Nanobody design against a MerR family regulator from Microbacteriaceae

The site on this MerR family transcriptional regulator is a mostly helical surface where aspartates and glutamates lie among leucines and small polar residues. A binder has to cover the hydrophobic side chains without stranding the nearby carboxylates, which are costly to remove from water unless they gain a hydrogen bond or a countercharge.

Target sequence: MTTLTPSQAAESLGVSAETLRYWERADILSPVGRDAGGRRVYTDGDLESIDVIKCLRETAMPIRTVREFVELARLGVGTELARLQMLRAHRERVLEDLRRQQDALEHIEHKIAHYEQITGWPR

Starting nanobody (VHH): QVQLQESGGGTVQPGGSLKLSCSAAPETAIRINIAGWFRQAPGQEREFVAGIYRFYGGTYYADSVKGRFTISRDNAMNAVYLQMNSVKAEDTAVYYCAARKSSSSRLRESNVDYWGQGTQVTVSS

The two are predicted to dock like this:
Amino acid sequence: MTTLTPSQAAESLGVSAETLRYWERADILSPVGRDAGGRRVYTDGDLESIDVIKCLRETAMPIRTVREFVELARLGVGTELARLQMLRAHRERVLEDLRRQQDALEHIEHKIAHYEQITGWPR
Amino acid sequence: QVQLQESGGGTVQPGGSLKLSCSAAPETAIRINIAGWFRQAPGQEREFVAGIYRFYGGTYYADSVKGRFTISRDNAMNAVYLQMNSVKAEDTAVYYCAARKSSSSRLRESNVDYWGQGTQVTVSS
């Protein structure tokens, strides 16, 4: 069983030690263990939890929604459907954002084509 | 400089077995969350072979090697292995170890953070 220091955990998952401490204080990440000197130590289970939280945040899931999701996960039995419904709702938001970005790209491409003609600059 | 190093390549008869290893120094391994193997035959594009997650997600394989190859790793990601069984002539290629720092999507050539230098596997009768 391997434990990591805060700096090692941060490096492992690309999340600052400050963010890890914040997630713990905000009840997003369960309290982690401490060594004899009172310093935080992170287990493989802690790293797995951090990876889940990070991956959800990378989808632009709001921190309040991530907290609710993790809280349901901690409760366990019987919460799987509620968690699925949260992910499905977030999927719809991601799809709408994707559509908006596609529309924005089309507008920008139109502008680029216009200015390429005016300037004679093909790149 | 942080690198991956392959070993175990060589010549093997059709139907035989070979085990490839990929090592990473501890300072590199701590950053790896997906690792795997690609291969490139002469004149071909590099293709995915197998991948393994550090935590969840398990293992996954290209269709051409399913049931014949097995990927495994140690707990700390210091070593990743490819057990190649029932090898065929078409498995002849340079095999590359590959790794990602992120676990958010599967290993693809375009999203690899660390590459090994490659090890030759030759299947010949």

All structures and binding effects described here are computed predictions, not experimental results. Residues are numbered sequentially along each chain, not by an antibody scheme. Each candidate is made from, and compared with, the best design so far, called the working design. Mutations are always in the nanobody.

Candidate 1. Tyrosine in place of Ile30 in CDR1, with arginine in place of Phe55 in CDR2, is predicted to destabilize the complex. In the starting design, Ile30 rests against target Leu4, Gln8 and Ser12, while Phe55 lies on target Leu47 and Glu48. The candidate has no reliable pose, so its contacts are unknown. Either added bulk or the lost aromatic ring could be responsible.

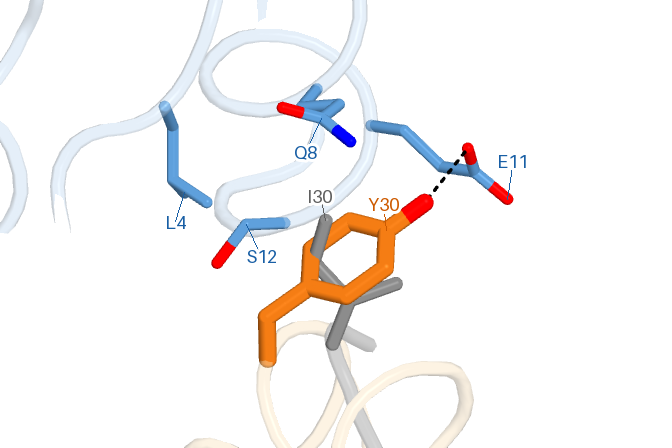
Tyrosine in place of Ile30 near target Leu4, Gln8, Glu11 and Ser12, with the old side chain gray, the new one orange and target residues blue. Each close-up shows one of several predicted models, with close polar atoms joined by dashes; the text goes by what most predictions agree on, which may be fewer bonds.

Candidate 2. With isoleucine in place of Phe55 as the only mutation, the design ranks lower. The phenyl contacts with target Leu47 and Glu48 give way to an uncertain binding arrangement. Since both side chains are hydrophobic, the reach or flat shape of the ring probably matters.

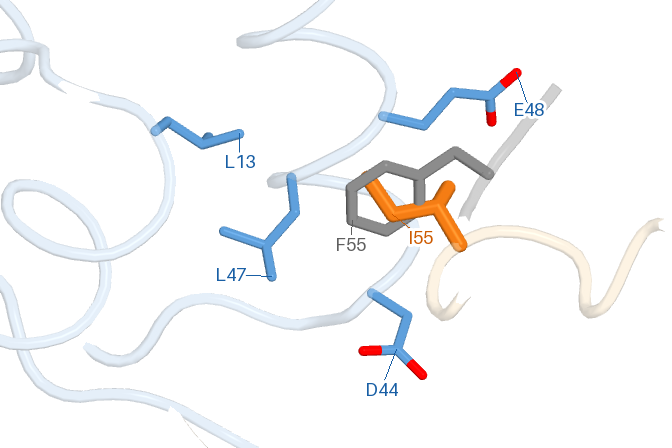
Isoleucine in place of Phe55, shown with target Leu13, Asp44, Leu47 and Glu48.

Candidate 3. Isoleucine in place of Ser104 in CDR3 leaves the ranking essentially unchanged. Serine only grazes target Cys55 and Glu58, whereas isoleucine packs against both. The extra contact brings no predicted gain, perhaps because covering a carboxylate with hydrocarbon offsets it. The working design keeps its serine.

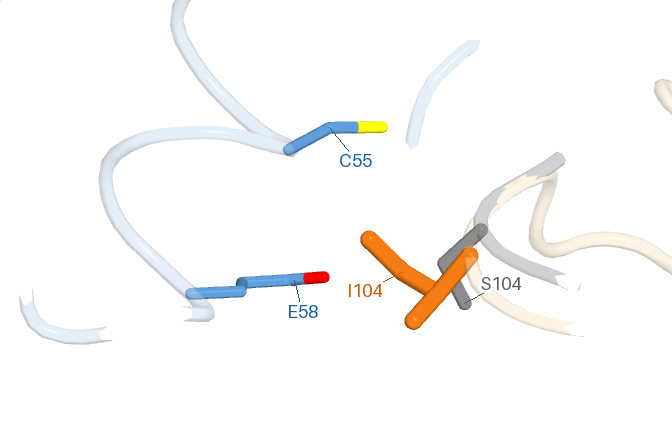
Isoleucine in place of Ser104, beside target Cys55 and Glu58.

Candidate 4. The calculation disfavors arginine in place of Asn33 in CDR1 combined with alanine in place of Val112 in CDR3. Asn33 hydrogen-bonds to the backbone of target Ser12, and Val112 has no lasting target contact. The candidate cannot be placed with confidence. Arginine may be too long for this position, though an effect of Ala112 on the loop is also possible.

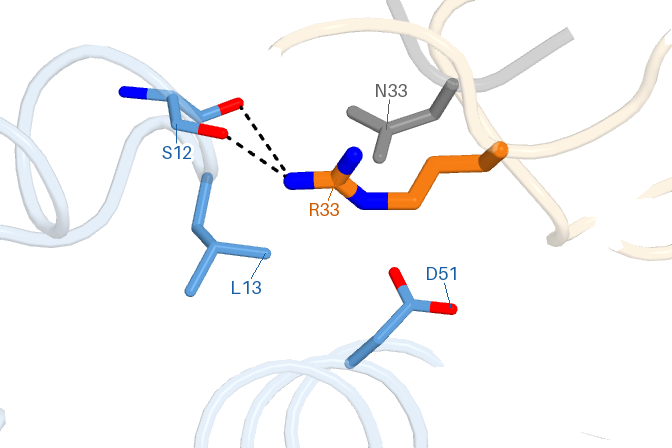
Arginine in place of Asn33, near target Ser12, Leu13 and Asp51.

Candidate 5. With leucine in place of Ile30 and isoleucine in place of Arg54 in CDR2, the modelled interface deteriorates. Both original residues hydrogen-bond to target Ser12, Ile30 through its backbone. An isoleucine side chain cannot donate a bond as arginine does, and leucine branches differently from isoleucine, but no dependable pose shows which difference counts.

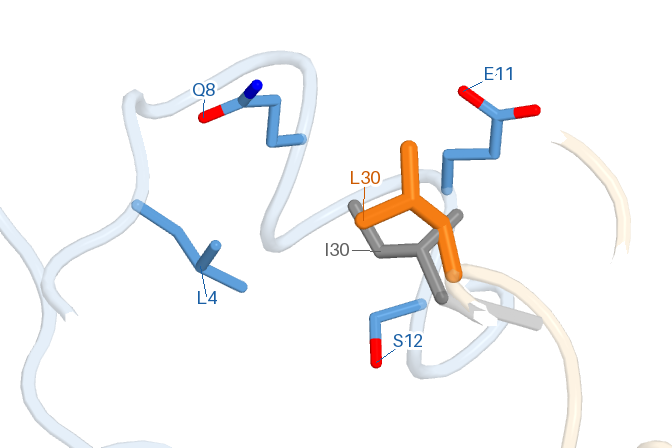
Leucine in place of Ile30, laid onto the earlier pose with target Leu4, Gln8, Glu11 and Ser12.

Candidate 6. Histidine in place of Arg54, together with tyrosine in place of Phe55, ranks lower. Histidine may fall short of target Ser12, and tyrosine adds a hydroxyl to the ring that sits on target Leu47 and Glu48. Both explanations are tentative because the pose is unresolved. The starting sequence remains the working design.

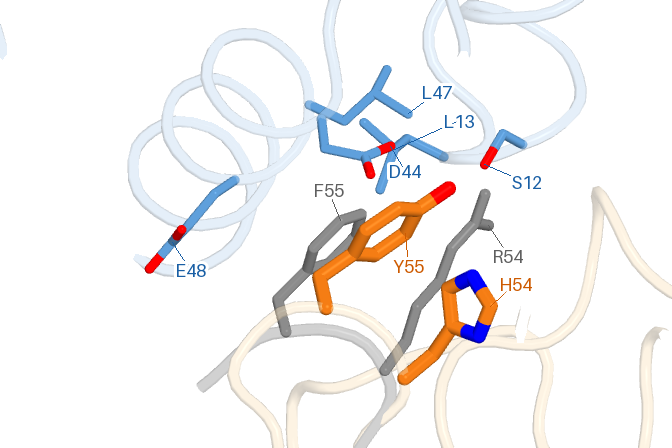
Histidine in place of Arg54 and tyrosine in place of Phe55, laid onto the earlier pose with target Ser12, Leu13, Asp44, Leu47 and Glu48.

Candidate 7. Lysine in place of Arg31 and proline in place of Asn33, both in CDR1, are together predicted to stabilize the complex. The nanobody shifts on the target. Arg31 forms a salt bridge with target Glu11, whereas Lys31 pairs with Asp44, hydrogen-bonds to the Thr2 backbone, packs along Leu4 and Leu47, and bonds to Ser12 through its own backbone. Pro33 trades the asparagine's hydrogen bond for packing on target Leu13 and Asp51.

Elsewhere, nanobody Ile30 and Arg54 lose their bonds to target Ser12, while nanobody Val2 meets Glu11 and Lys101 meets Leu13 and Gly14. Lysine seems suited to this mixed surface, with its methylenes on the leucines and its amine at a carboxylate, but the credit belongs to the pair. Both mutations enter the working design.

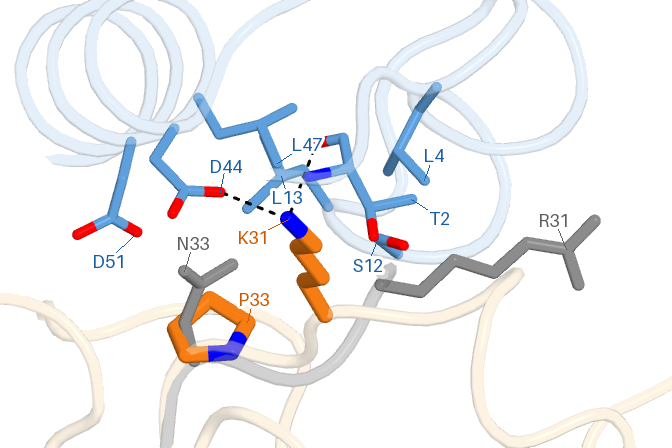
Lysine in place of Arg31 and proline in place of Asn33, with the old binder laid onto the new pose beside target Thr2, Leu4, Ser12, Leu13, Asp44, Leu47 and Asp51.

Candidate 8. Leucine in place of Ile30, this time with arginine in place of Ser102 in CDR3, is disfavored by the calculation. Ile30 now lies against target Glu11, and Ser102 hydrogen-bonds to target Glu58. Arginine could in principle pair with that glutamate, yet no credible pose emerges. It may overshoot a partner that serine already reaches, or Leu30 may fit poorly.

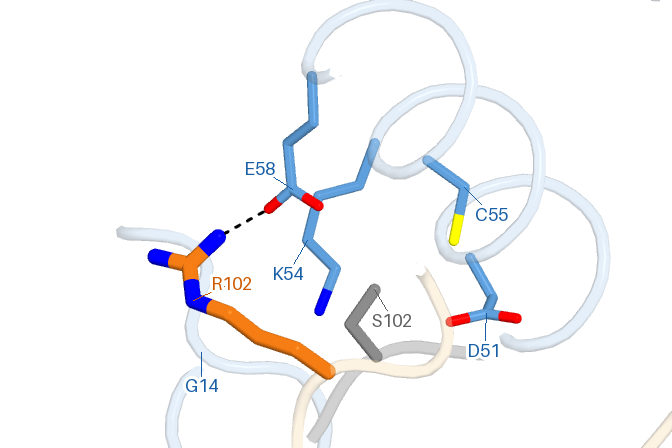
Arginine in place of Ser102, near target Asp51, Lys54, Cys55 and Glu58.

Candidate 9. With asparagine in place of Ser103 and isoleucine in place of Ser104, the design ranks far lower. Ser103 bonds to target Asp51 through both hydroxyl and backbone, and Ser104 now touches target Cys55 and bonds to Glu58. The candidate's pose is uncertain. Ile104 is neutral in candidate 3, which casts suspicion on Asn103, although that comparison predates the shift in pose.

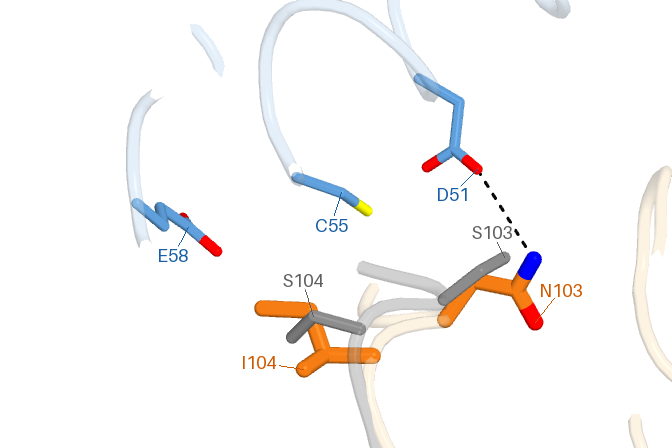
Asparagine in place of Ser103 and isoleucine in place of Ser104, with target Asp51, Cys55 and Glu58.

Candidate 10. Threonine in place of Ser103, on its own, is predicted to destabilize the complex. Threonine retains the hydroxyl that serine offers target Asp51, but the model no longer settles on a pose. The added methyl group may crowd the contact or alter the backbone geometry needed to hold the carboxylate.

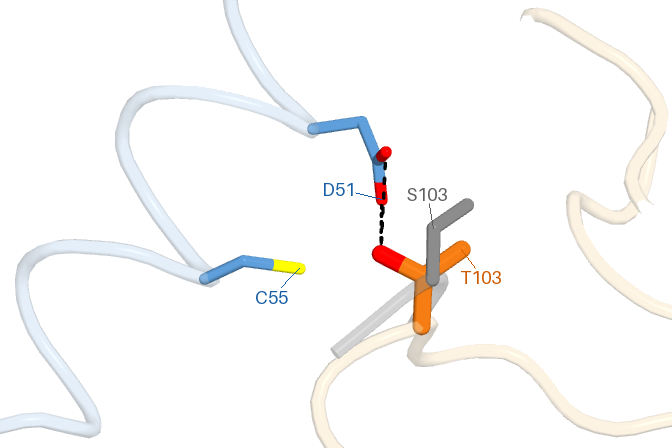
Threonine in place of Ser103, beside target Asp51 and Cys55.

Candidate 11. The modelled interface improves with arginine in place of Lys101 in CDR3. Both residues pack against target Ser12, Leu13 and Gly14, so the contacts alone do not explain the gain. The broad, flat guanidinium group may cover this stretch better than an amine does. Arg101 is carried forward.

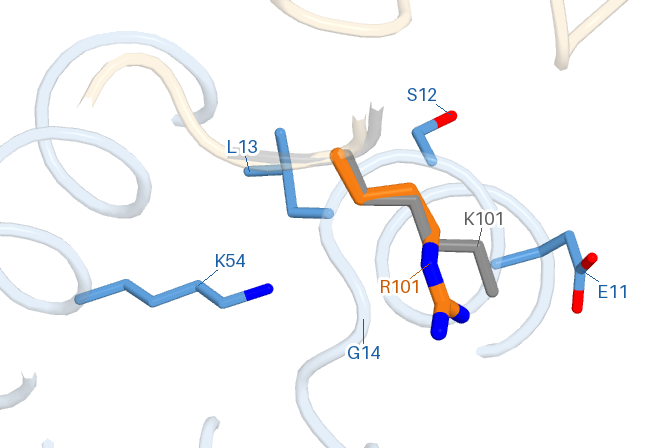
Arginine in place of Lys101, with target Glu11, Ser12, Leu13, Gly14 and Lys54.

Candidate 12. Asparagine in place of both Arg101 and Ser102 is strongly disfavored. The mutations shorten the side chain lying across target Ser12, Leu13 and Gly14 and replace the hydroxyl bonded to target Glu58. Disturbing these neighboring contacts could unseat CDR3, but the pose is too uncertain to divide the blame.

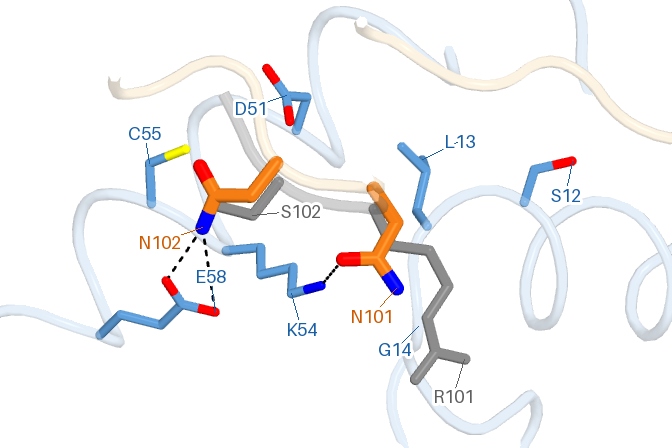
Asparagine in place of Arg101 and Ser102, near target Ser12, Leu13, Gly14, Asp51 and Glu58.

Candidate 13. Isoleucine in place of Thr28, with valine in place of Ala29, ranks higher. Neither original CDR1 residue makes steady contact with the target. Val29 now reaches target Gln8, while Ile28 still has no stable partner there. The added packing is a plausible cause, though a change in loop shape could contribute. The working design takes both.

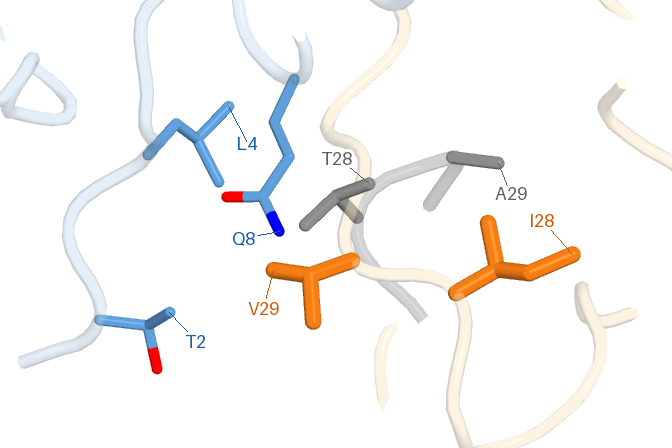
Isoleucine in place of Thr28 and valine in place of Ala29, with the old binder laid onto the new pose near target Thr2, Leu4 and Gln8.

Candidate 14. The calculation favors valine in place of Ile34 in CDR1 combined with glycine in place of Ser104. Position 34 has no persistent target contact before or after. Gly104 gives up the serine's bond to target Glu58 and only brushes Cys55, so contacts do not account for the result. Glycine may ease the CDR3 backbone, or valine may fit better within the nanobody. Both are kept.

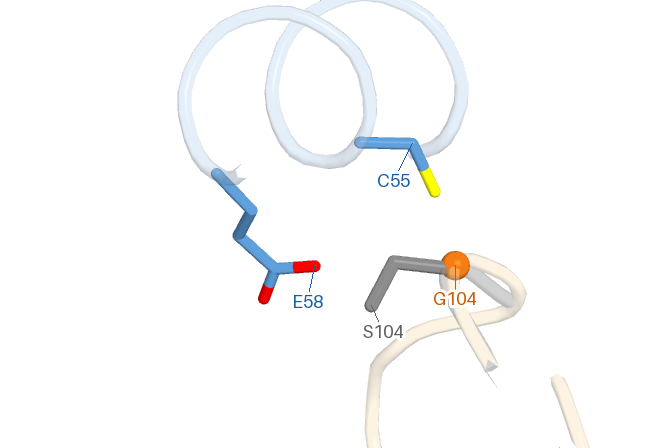
Glycine in place of Ser104, beside target Cys55 and Glu58.

Candidate 15. Methionine in place of Tyr56 in CDR2 makes little difference to the ranking. Tyr56 by now only skims target Glu48, Asp51 and Val52, and methionine holds no steady contact, suggesting that this position contributes little in the shifted pose. Tyrosine stays.

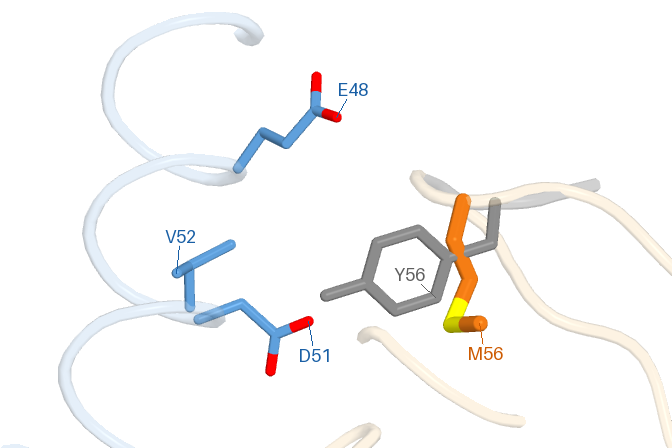
Methionine in place of Tyr56, near target Glu48, Asp51 and Val52.

Candidate 16. With asparagine in place of both Lys31 and Ser103, the modelled interface deteriorates sharply. Asparagine lacks the charge and length with which Lys31 engages target Asp44, Thr2, Leu4 and Leu47, and it is bulkier than the serine at target Asp51. No trustworthy pose remains, and the two effects cannot be separated.

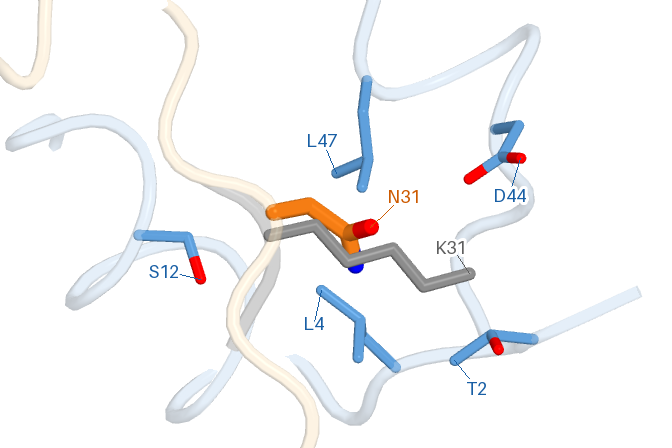
Asparagine in place of Lys31, with target Thr2, Leu4, Ser12, Asp44 and Leu47.

The best design overall is candidate 14, which carries Ile28, Val29, Lys31, Pro33, Val34, Arg101 and Gly104. It ranks far above the start, although its predicted interface is only moderately confident.

Final sequence: QVQLQESGGGTVQPGGSLKLSCSAAPEIVIKIPVAGWFRQAPGQEREFVAGIYRFYGGTYYADSVKGRFTISRDNAMNAVYLQMNSVKAEDTAVYYCAARRSSGSRLRESNVDYWGQGTQVTVSS

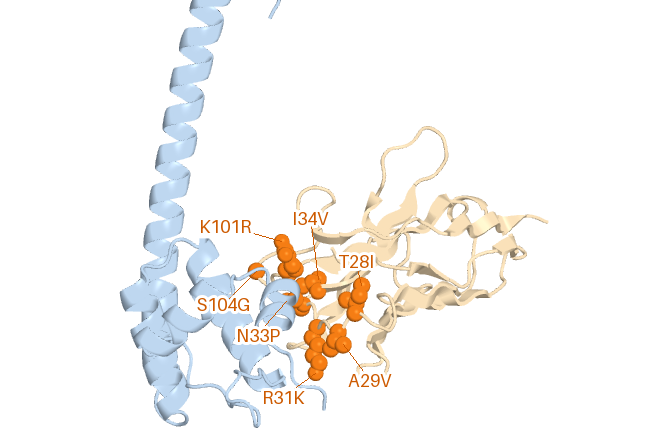
The final complex, with the target pale blue, the binder pale orange and the side chains that differ from the start as orange spheres.

Against this target, the predictions favor an interface carried mainly by CDR1 and CDR3. In CDR1 they favor lysine at 31, spanning target Leu4 and Leu47 to reach Asp44, together with compact proline at 33 against Leu13 and Asp51. In CDR3 they favor arginine at 101 over target Ser12 to Gly14, followed by small hydroxyl side chains, Ser102 for Glu58 and Ser103 for Asp51. Phenylalanine at 55 in CDR2 covers target Leu47 and Glu48. Nanobody Val29 adds packing on target Gln8, while Val2, Ile30 and Tyr114 meet target Glu11.

The clearest things to avoid, by these calculations, are enlarging Ser103, even to threonine, and exchanging the ring at 55 for a branched aliphatic group. Shortening residues 31 or 101 and replacing Ile30 or Ser102 are also disfavored, though only tested in pairs. Positions 56 and 104 appear more tolerant, and extra hydrophobic contact at 104 brings no predicted benefit on its own.